# A helical minibinder against a DUF6883 protein

Our target is a DUF6883 domain-containing protein from Lactiplantibacillus sp. 231-9, and the sequence we use may be just one domain of it. The site spans a helical surface bearing aromatic, aliphatic and basic side chains, along with neighboring strands and loops.

Target sequence: MSEFIDKKHMPDFDKIQEMKYNRTKDWCNLHLDYLRQNRLKNHPELALPNLDNLDLPIAKFTKYLFNSISKKGWSKGSLIVSKLGINADNYQKLQNIIMDSASKYPAIAKGSNKQGKLYQQNIIVYDKDNRATNMLVGWIDDHGSTRMTTAYIEEARDGH

Starting binder: SNEEIKQELQEAIAALLIELEEAQEDMPMSESDAEKKEEKISRIRERIAELLARLEEVEKEMQ

The two are predicted to dock like this:
């Protein structure tokens, strides 16, 4: 029956829309990568403070992001696992990506708390399909040591 | 001319990329604000996709 063959051979319109969204997202992130690095080049005052004294605590990766018991951390870490293939067994890979990215992108001041000055840094990482993906990294400048407070992929979950 | 349209599209896309970066820098203070941020980012990306499609059509006409 050709009608059902047509339905079986027709492009999946939901999949086609997902492919177009992912292509545009990748395109945008590649250009934001360039834009962000140029912004820092032209505005060196936006550099993350204390680049020679960064602290990426192992516990943030092993006990928070990649710990399935930690409800808050796992909601962030599970997306990192599924998109980047990084987990508790190879967390050093993410640690290195964030370390290598820290000097490349602007850091935006987000106020202070009693421990120090807060910064947000949007970085570009590459997923398992080698597509450019936005990751938000949180930092605190705690008396001359800049410590990572969080990292997560910012994505709309439904329909995208 | 097609060259003028191409340049206008490129400038519009560049402006939308700046808007996208500014939207991503906004820190949400609640889950409702985070949903609004994600919706805004999605709309900007959709507008960029539309302009990219128009740019592709113009570039084909110039070949």
């Amino acid at each position: 029956m050709s009608e059902f063959i047509d339905k079986k051979h027709m492009p999946d319109f939901d999949k086609i829309q997902e492919m177009k969204y992912n292509r545009t997202k990748d395109w945008c992130n590649l250009h934001l990568d360039y834009l962000r690095q140029n912004r820092l080049k032209n505005h060196p005052e936006l550099a993350l403070p204390n680049l020679d004294n960064l602290d990426l605590p192992i516990a943030k990766f092993t006990k928070y992001l990649f710990n399935s018991i930690s409800k808050k951390g796992w909601s962030k870490g599970s997306l990192i696992v599924s998109k980047l293939g990084i987990n508790a067994d190879n967390y050093q890979k993410l640690q290195n990506i964030i370390m290598d990215s820290a000097s490349k992108y602007p850091a935006i001041a987000k106020g202070s708390n009693k421990q120090g000055k807060l910064y947000q840094q949007n970085i570009i990482v590459y997923d398992k399909d080698n597509r450019a993906t936005n990751m938000l990294v949180g930092w605190i400048d705690d008396h001359g040591s800049t410590r990572m407070t969080t990292a997560y992929i910012e994505e709309a979950r439904d329909g995208h | 001319s097609n060259e003028e349209i191409k340049q206008e599209l490129q400038e519009a896309i560049a402006a939308l990329l700046i808007e996208l970066e500014e939207a991503q820098e906004d820190m949400p203070m609640s889950e409702s604000d985070a949903e609004k941020k994600e919706e805004k980012i999605s709309r900007i990306r959709e507008r960029i996709a539309e302009l990219l499609a128009r740019l592709e059509e113009v570039e084909k006409e110039m070949q």

The binder has 63 residues, forming two helices joined by a loop. All structures and binding outcomes here are computational predictions, and none has been measured experimentally. At each step, a script makes one or more swaps in the working design, meaning the best so far, and we compare the result with it.

## The nonpolar face of the first helix

We begin with L17→T, L20→F and K37→R, which together are strongly disfavored by the calculation. In the starting design, L17 rests against target W27, C28 and H31, L20 against target C28 and L32, and K37 forms a salt bridge with target E154. The variant has no reliable placement on the target, so we have no new contacts to read and cannot divide the blame.

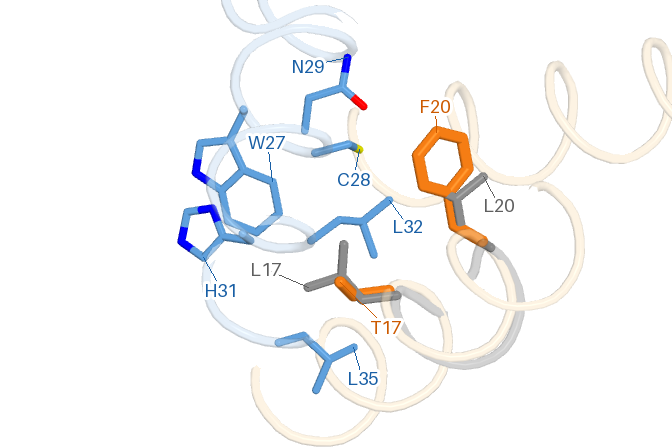
L17→T and L20→F overlaid on the earlier pose near target W27, C28, H31 and L32, with old side chains gray, new ones orange and target residues blue. These views use one predicted model apiece and draw its polar contacts as dashes; the text counts only contacts that most of the models share.

Step two takes L20→F alone, and computed binding goes down sharply. Again the model cannot place the binder with confidence, so this swap suffices to do the damage. Phenylalanine is nonpolar too, but its rigid ring may not fit where leucine meets target C28 and L32.

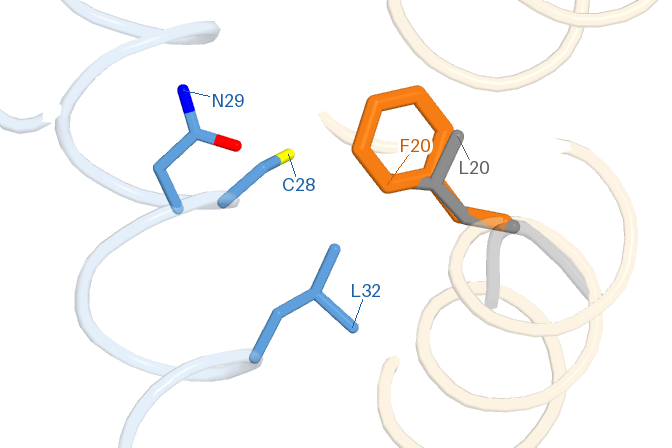
L20→F overlaid on the earlier pose, beside target C28, N29 and L32.

## Charged and polar contacts

Next comes R45→E, in the second helix, and it is predicted to be deleterious. Binder R45 lies against target K25, one positive charge beside another, so reversing the charge sounds sensible. Yet the binder adopts a different pose, in which the glutamate pairs with target R36 instead. A new salt bridge evidently need not make a better interface.

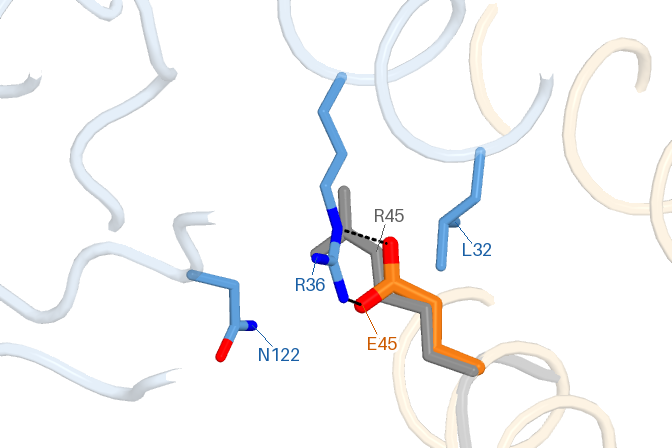
R45→E with target L32, R36 and N122, the old binder overlaid on the new pose.

Step four combines E21→K and L52→N, and the pair is predicted to be severely damaging. Binder E21 has a salt bridge to target R36, which lysine would turn into a repulsion. Binder L52 touches target W27, where asparagine offers little nonpolar surface. Either could explain why no dependable complex emerges.

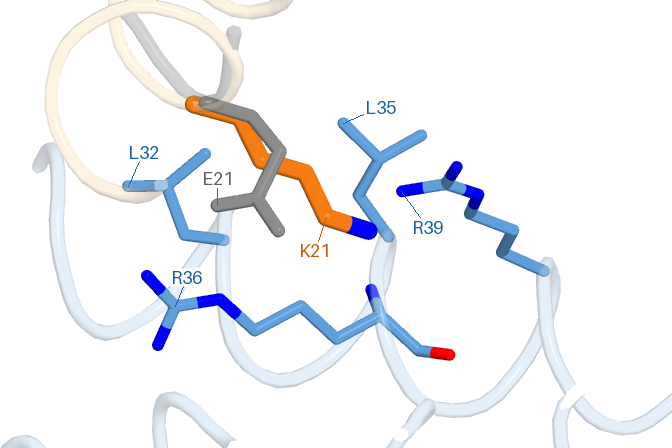
E21→K overlaid on the earlier pose, near target L32, R36 and R39.

With Q24→K, computed binding falls steeply. The binder's glutamine hydrogen-bonds to target R36 and has a backbone hydrogen bond with target Q120. The lysine variant finds no settled position, plausibly because a positive charge is unwelcome so near that arginine.

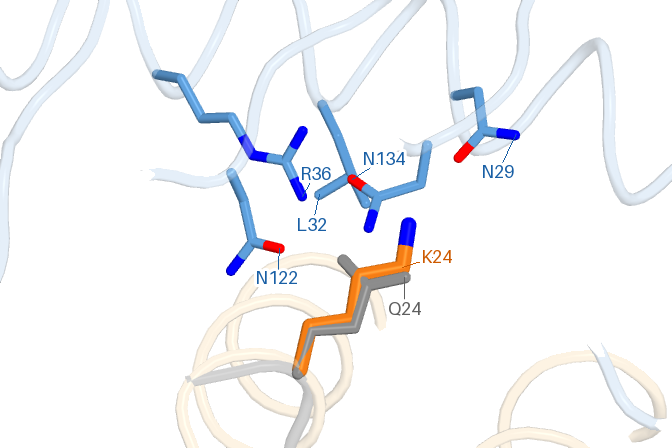
Q24→K overlaid on the earlier pose, among target N29, L32, R36, N122 and N134.

Step six brings L17→G, E21→D and E46→A, a set the calculation heavily disfavors. Glycine removes the side chain that meets target W27 and tends to loosen a helix, while aspartate has a shorter reach toward target R36. Binder E46 has no lasting contact to lose. With no trustworthy pose, these remain suspicions, and we still hold the starting design.

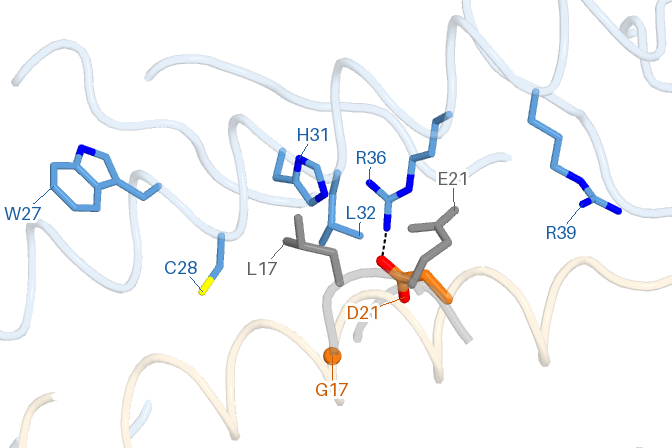
E21→D and L17→G, with target W27, C28, H31, L32, R36 and R39.

## The second helix and the connecting loop

Now we try R45→I, which is predicted to be beneficial. Where arginine brought a like charge to target K25, isoleucine nestles against target Y21, T24 and K25. The likely lesson is that this patch, including the lysine's hydrocarbon stem, suits a nonpolar partner better than either charge we have tried.

The binder shifts as well. Its Q24 gains contact with target N134, and its E46 with target Y21. It gives up the backbone bond from Q24 to target Q120, and the contacts of E25 with target I108 and M27 with target K110. The I45 variant becomes our working design.

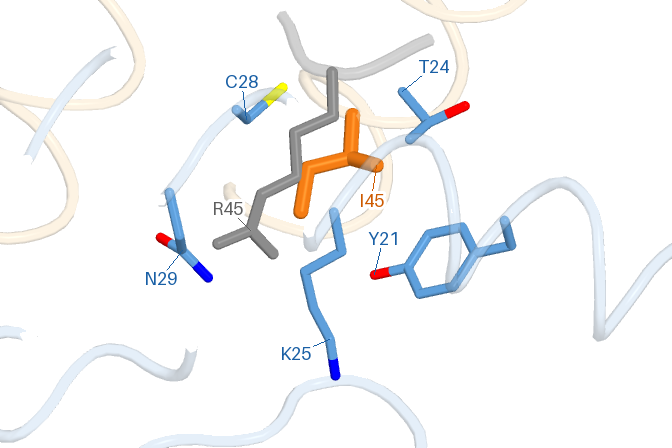
R45→I beside target Y21, T24, K25, C28 and N29.

In step eight, L17→Q, E38→K and E46→M send computed binding far down. Glutamine puts a polar group where leucine covers target W27 and C28. Binder E38 lies by target E155 and A156, and binder E46 now has a salt bridge to target R157, which methionine cannot make. The variant's placement is too uncertain to say which swap matters most.

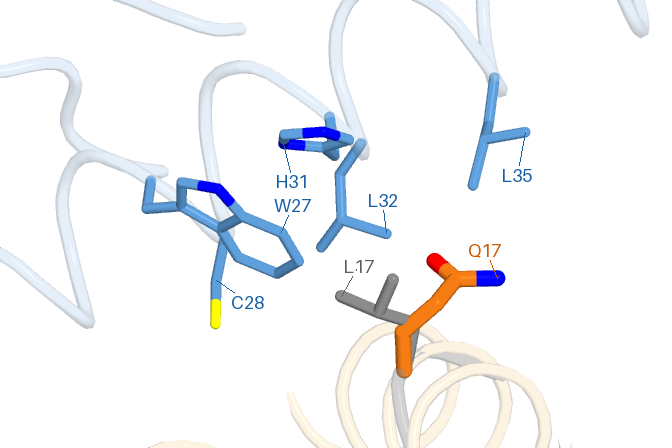
L17→Q overlaid on the earlier pose, near target W27, C28 and H31.

Step nine makes D26→E, M27→I and A49→I, and the prediction is strongly deleterious. In the binder's loop, position 26 stays free of steady contact, while position 27 trades target Q120 and L136 for K110. Binder I49 reaches target Y21 in addition to T24, and binder E25 regains target I108. These contacts do not readily explain so large a loss.

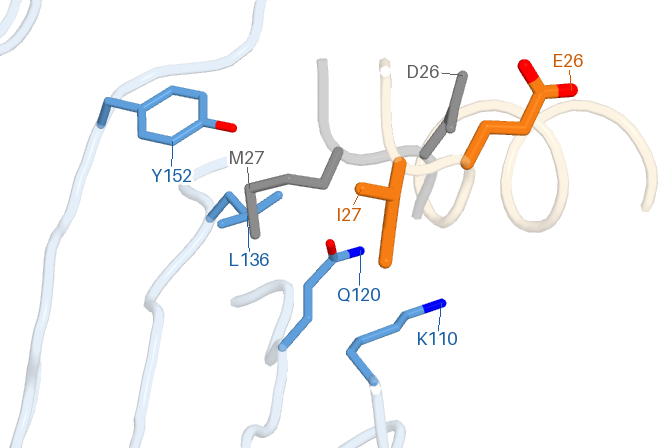
M27→I and D26→E, with target K110, Q120, L136 and Y152.

## Along the first helix

Our next swaps are I13→F, L20→R and S42→E, predicted to be highly damaging as a group. Binder I13 touches target W27, and binder S42 touches target Y21. Arginine would carry a charge into the nonpolar contact with target C28 and L32. Position 20 is a natural suspect after step two, but all three side chains grow, and no credible pose remains to inspect.

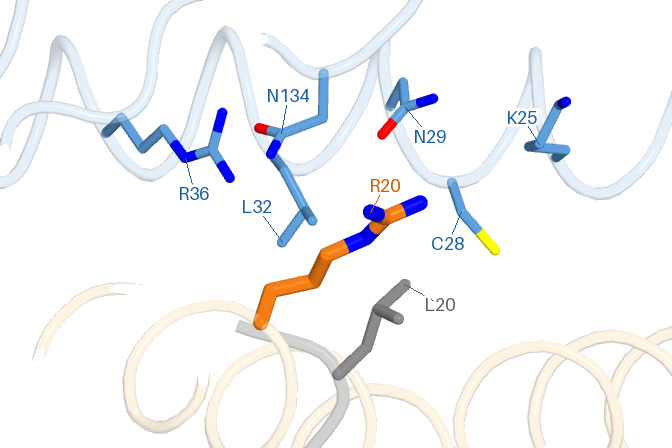
L20→R overlaid on the earlier pose, near target C28, N29, L32 and R36.

Step eleven pairs E21→R with E38→D, and the calculation disfavors it by a wide margin. Arginine would confront target R36 with its own charge, and aspartate shortens the side chain beside target E155 and A156. The model again fails to settle on a complex. Every replacement of binder E21 so far has fared badly, though always alongside other swaps.

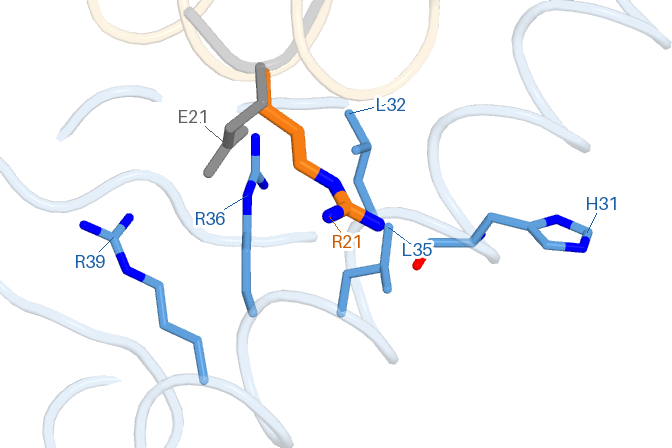
E21→R overlaid on the earlier pose, near target L35, R36 and R39.

Then come A14→E and L17→W, and computed binding goes up. Binder position 14 has no steady contact before or after. At 17, tryptophan keeps target W27 and exchanges C28 for H31, perhaps offering a broad surface to those two rings.

Elsewhere, binder Q24 gains hydrogen bonds to target N29 and E154, and binder E21 takes over the salt bridge to target R39 from E25. Binder I13 loses target W27, and E21 no longer lies snugly against target R36. We cannot credit either swap alone, and both enter the working design.

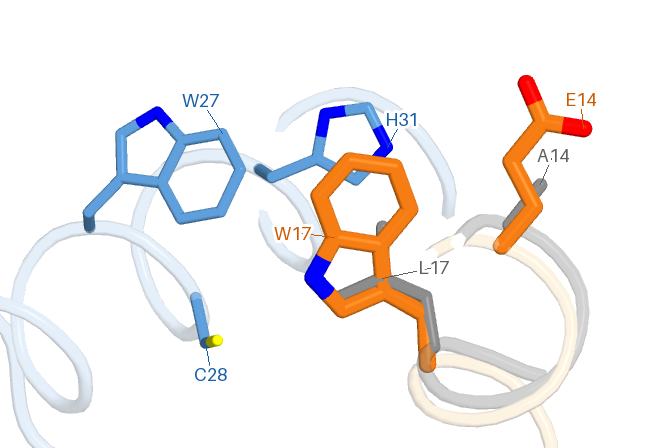
L17→W and A14→E, with target W27, C28 and H31.

Step thirteen, W17→Q, is predicted to be very deleterious. The tryptophan's contact with target W27 and H31 gives way to a binder with no reliable pose. Because this swap stands alone, it supports the idea that position 17 needs a substantial hydrophobic side chain, consistent with the earlier threonine, glycine and glutamine variants.

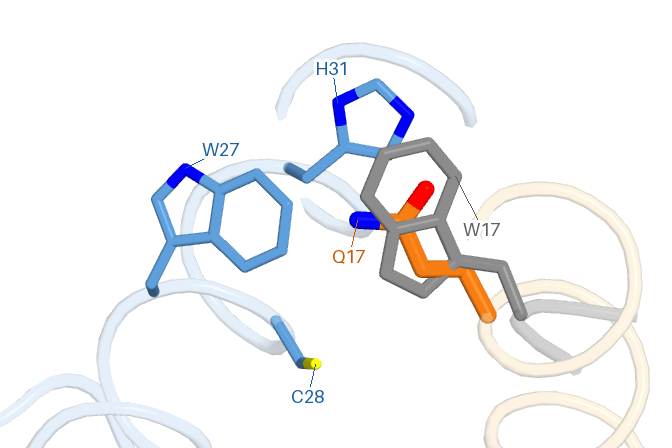
W17→Q overlaid on the earlier pose, beside target W27, C28 and H31.

Q10→E, next, is predicted to be about neutral. Neither side chain makes a lasting contact with the target, which probably explains why the added charge matters so little. The working design keeps Q10.

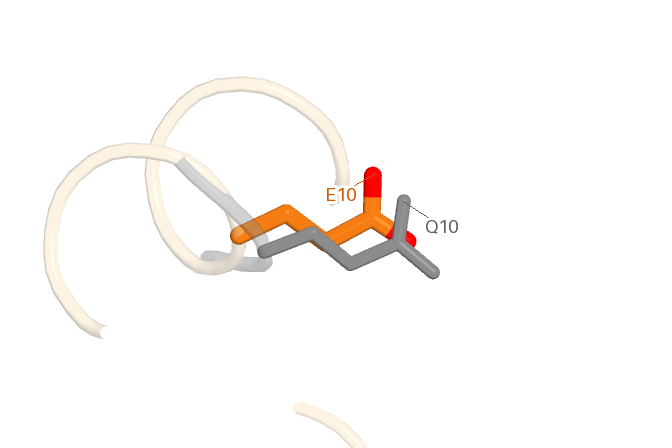
Q10→E, with no target residue near enough to be drawn.

## The target's strands and its Y21 patch

Step fifteen introduces W17→L, Q24→Y and S42→A, a combination predicted to be advantageous. The restored leucine meets target W27 and C28. Tyrosine gives up glutamine's hydrogen bonds to target N29, R36 and E154, but lies against target L32, N134 and E154, with backbone hydrogen bonds involving target Q120 and N122. Alanine loses serine's hydrogen bond to target Y21 while staying in contact with it.

Binder I13 recovers target W27, E21 closes up against target R36, and the bridge to target R39 passes back to E25. Meanwhile, binder E25 loses a backbone bond with target Q120, and M27 loses target T150. Broader nonpolar contact may outweigh the lost hydrogen bonds, although no swap is isolated. All three are carried forward.

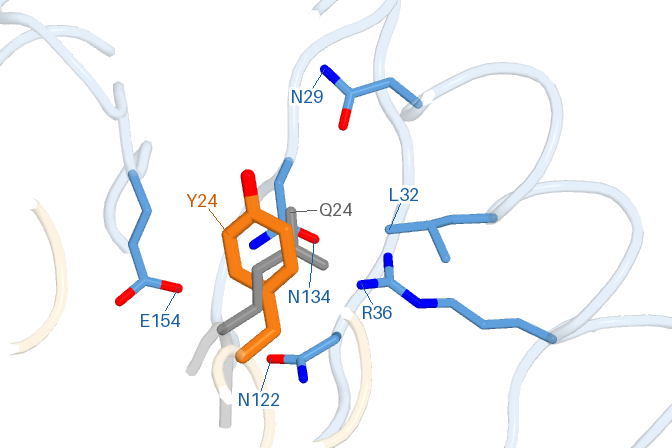
Q24→Y among target N29, L32, R36, N122, N134 and E154.

Step sixteen tries P28→R, I41→P and A42→G, and computed binding declines. Binder position 28 moves from grazing target L136 and Y152 to grazing Q120. Position 41 has no steady contact either way, and glycine at 42 only brushes target Y21.

The pose shifts. Binder M29 gains target L136 and T150, and M27 trades its close contacts with target K110 and Q120 for a backbone bond to Q120, while Y24 loses its own bond to that residue. Adjacent proline and glycine may well unsettle the second helix, and the working design stays as it is.

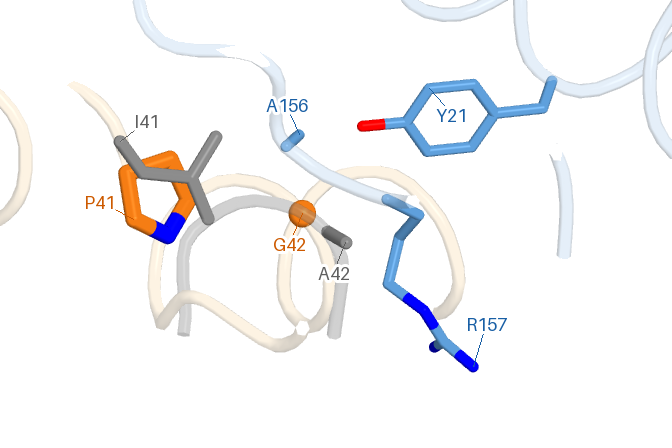
A42→G and I41→P, with target Y21, A156 and R157.

## What the target asks of a binder

The best design is the one from step fifteen, carrying A14→E, Q24→Y, S42→A and R45→I. Its modeled interface is confident, and its predicted binding is far better than at the start.

Final binder: SNEEIKQELQEAIEALLIELEEAYEDMPMSESDAEKKEEKIARIIERIAELLARLEEVEKEMQ

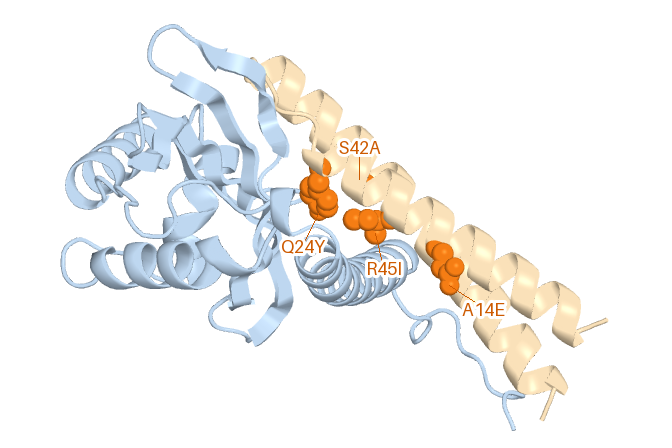
The whole final complex, with the target pale blue, the binder pale orange and side chains that differ from the start as orange spheres.

The predictions favor a hydrophobic core around target W27, C28 and L32, supplied by binder I13, L17, L20, I48 and L52. Position 17 accommodates leucine or tryptophan, while position 20 does best with leucine among the residues tried. Against target Y21, T24 and K25, the clearest preference is for isoleucine over a charged residue at binder 45, flanked by alanines at 42 and 49. Tyrosine at binder 24 spans the target's helix and strands, with M27 against the strands nearby, though the evidence for both comes from combined swaps.

Around that core, the favored model pairs opposite charges: binder E21, E25, E38 and E46 with target R36, R39, K76 and R157 respectively, and binder K37 with target E154. The calculations argue against a polar residue at binder 17, extra bulk at 20 and a positive charge facing target R36. More tentatively, they discourage helix-breaking residues at binder 41 and 42.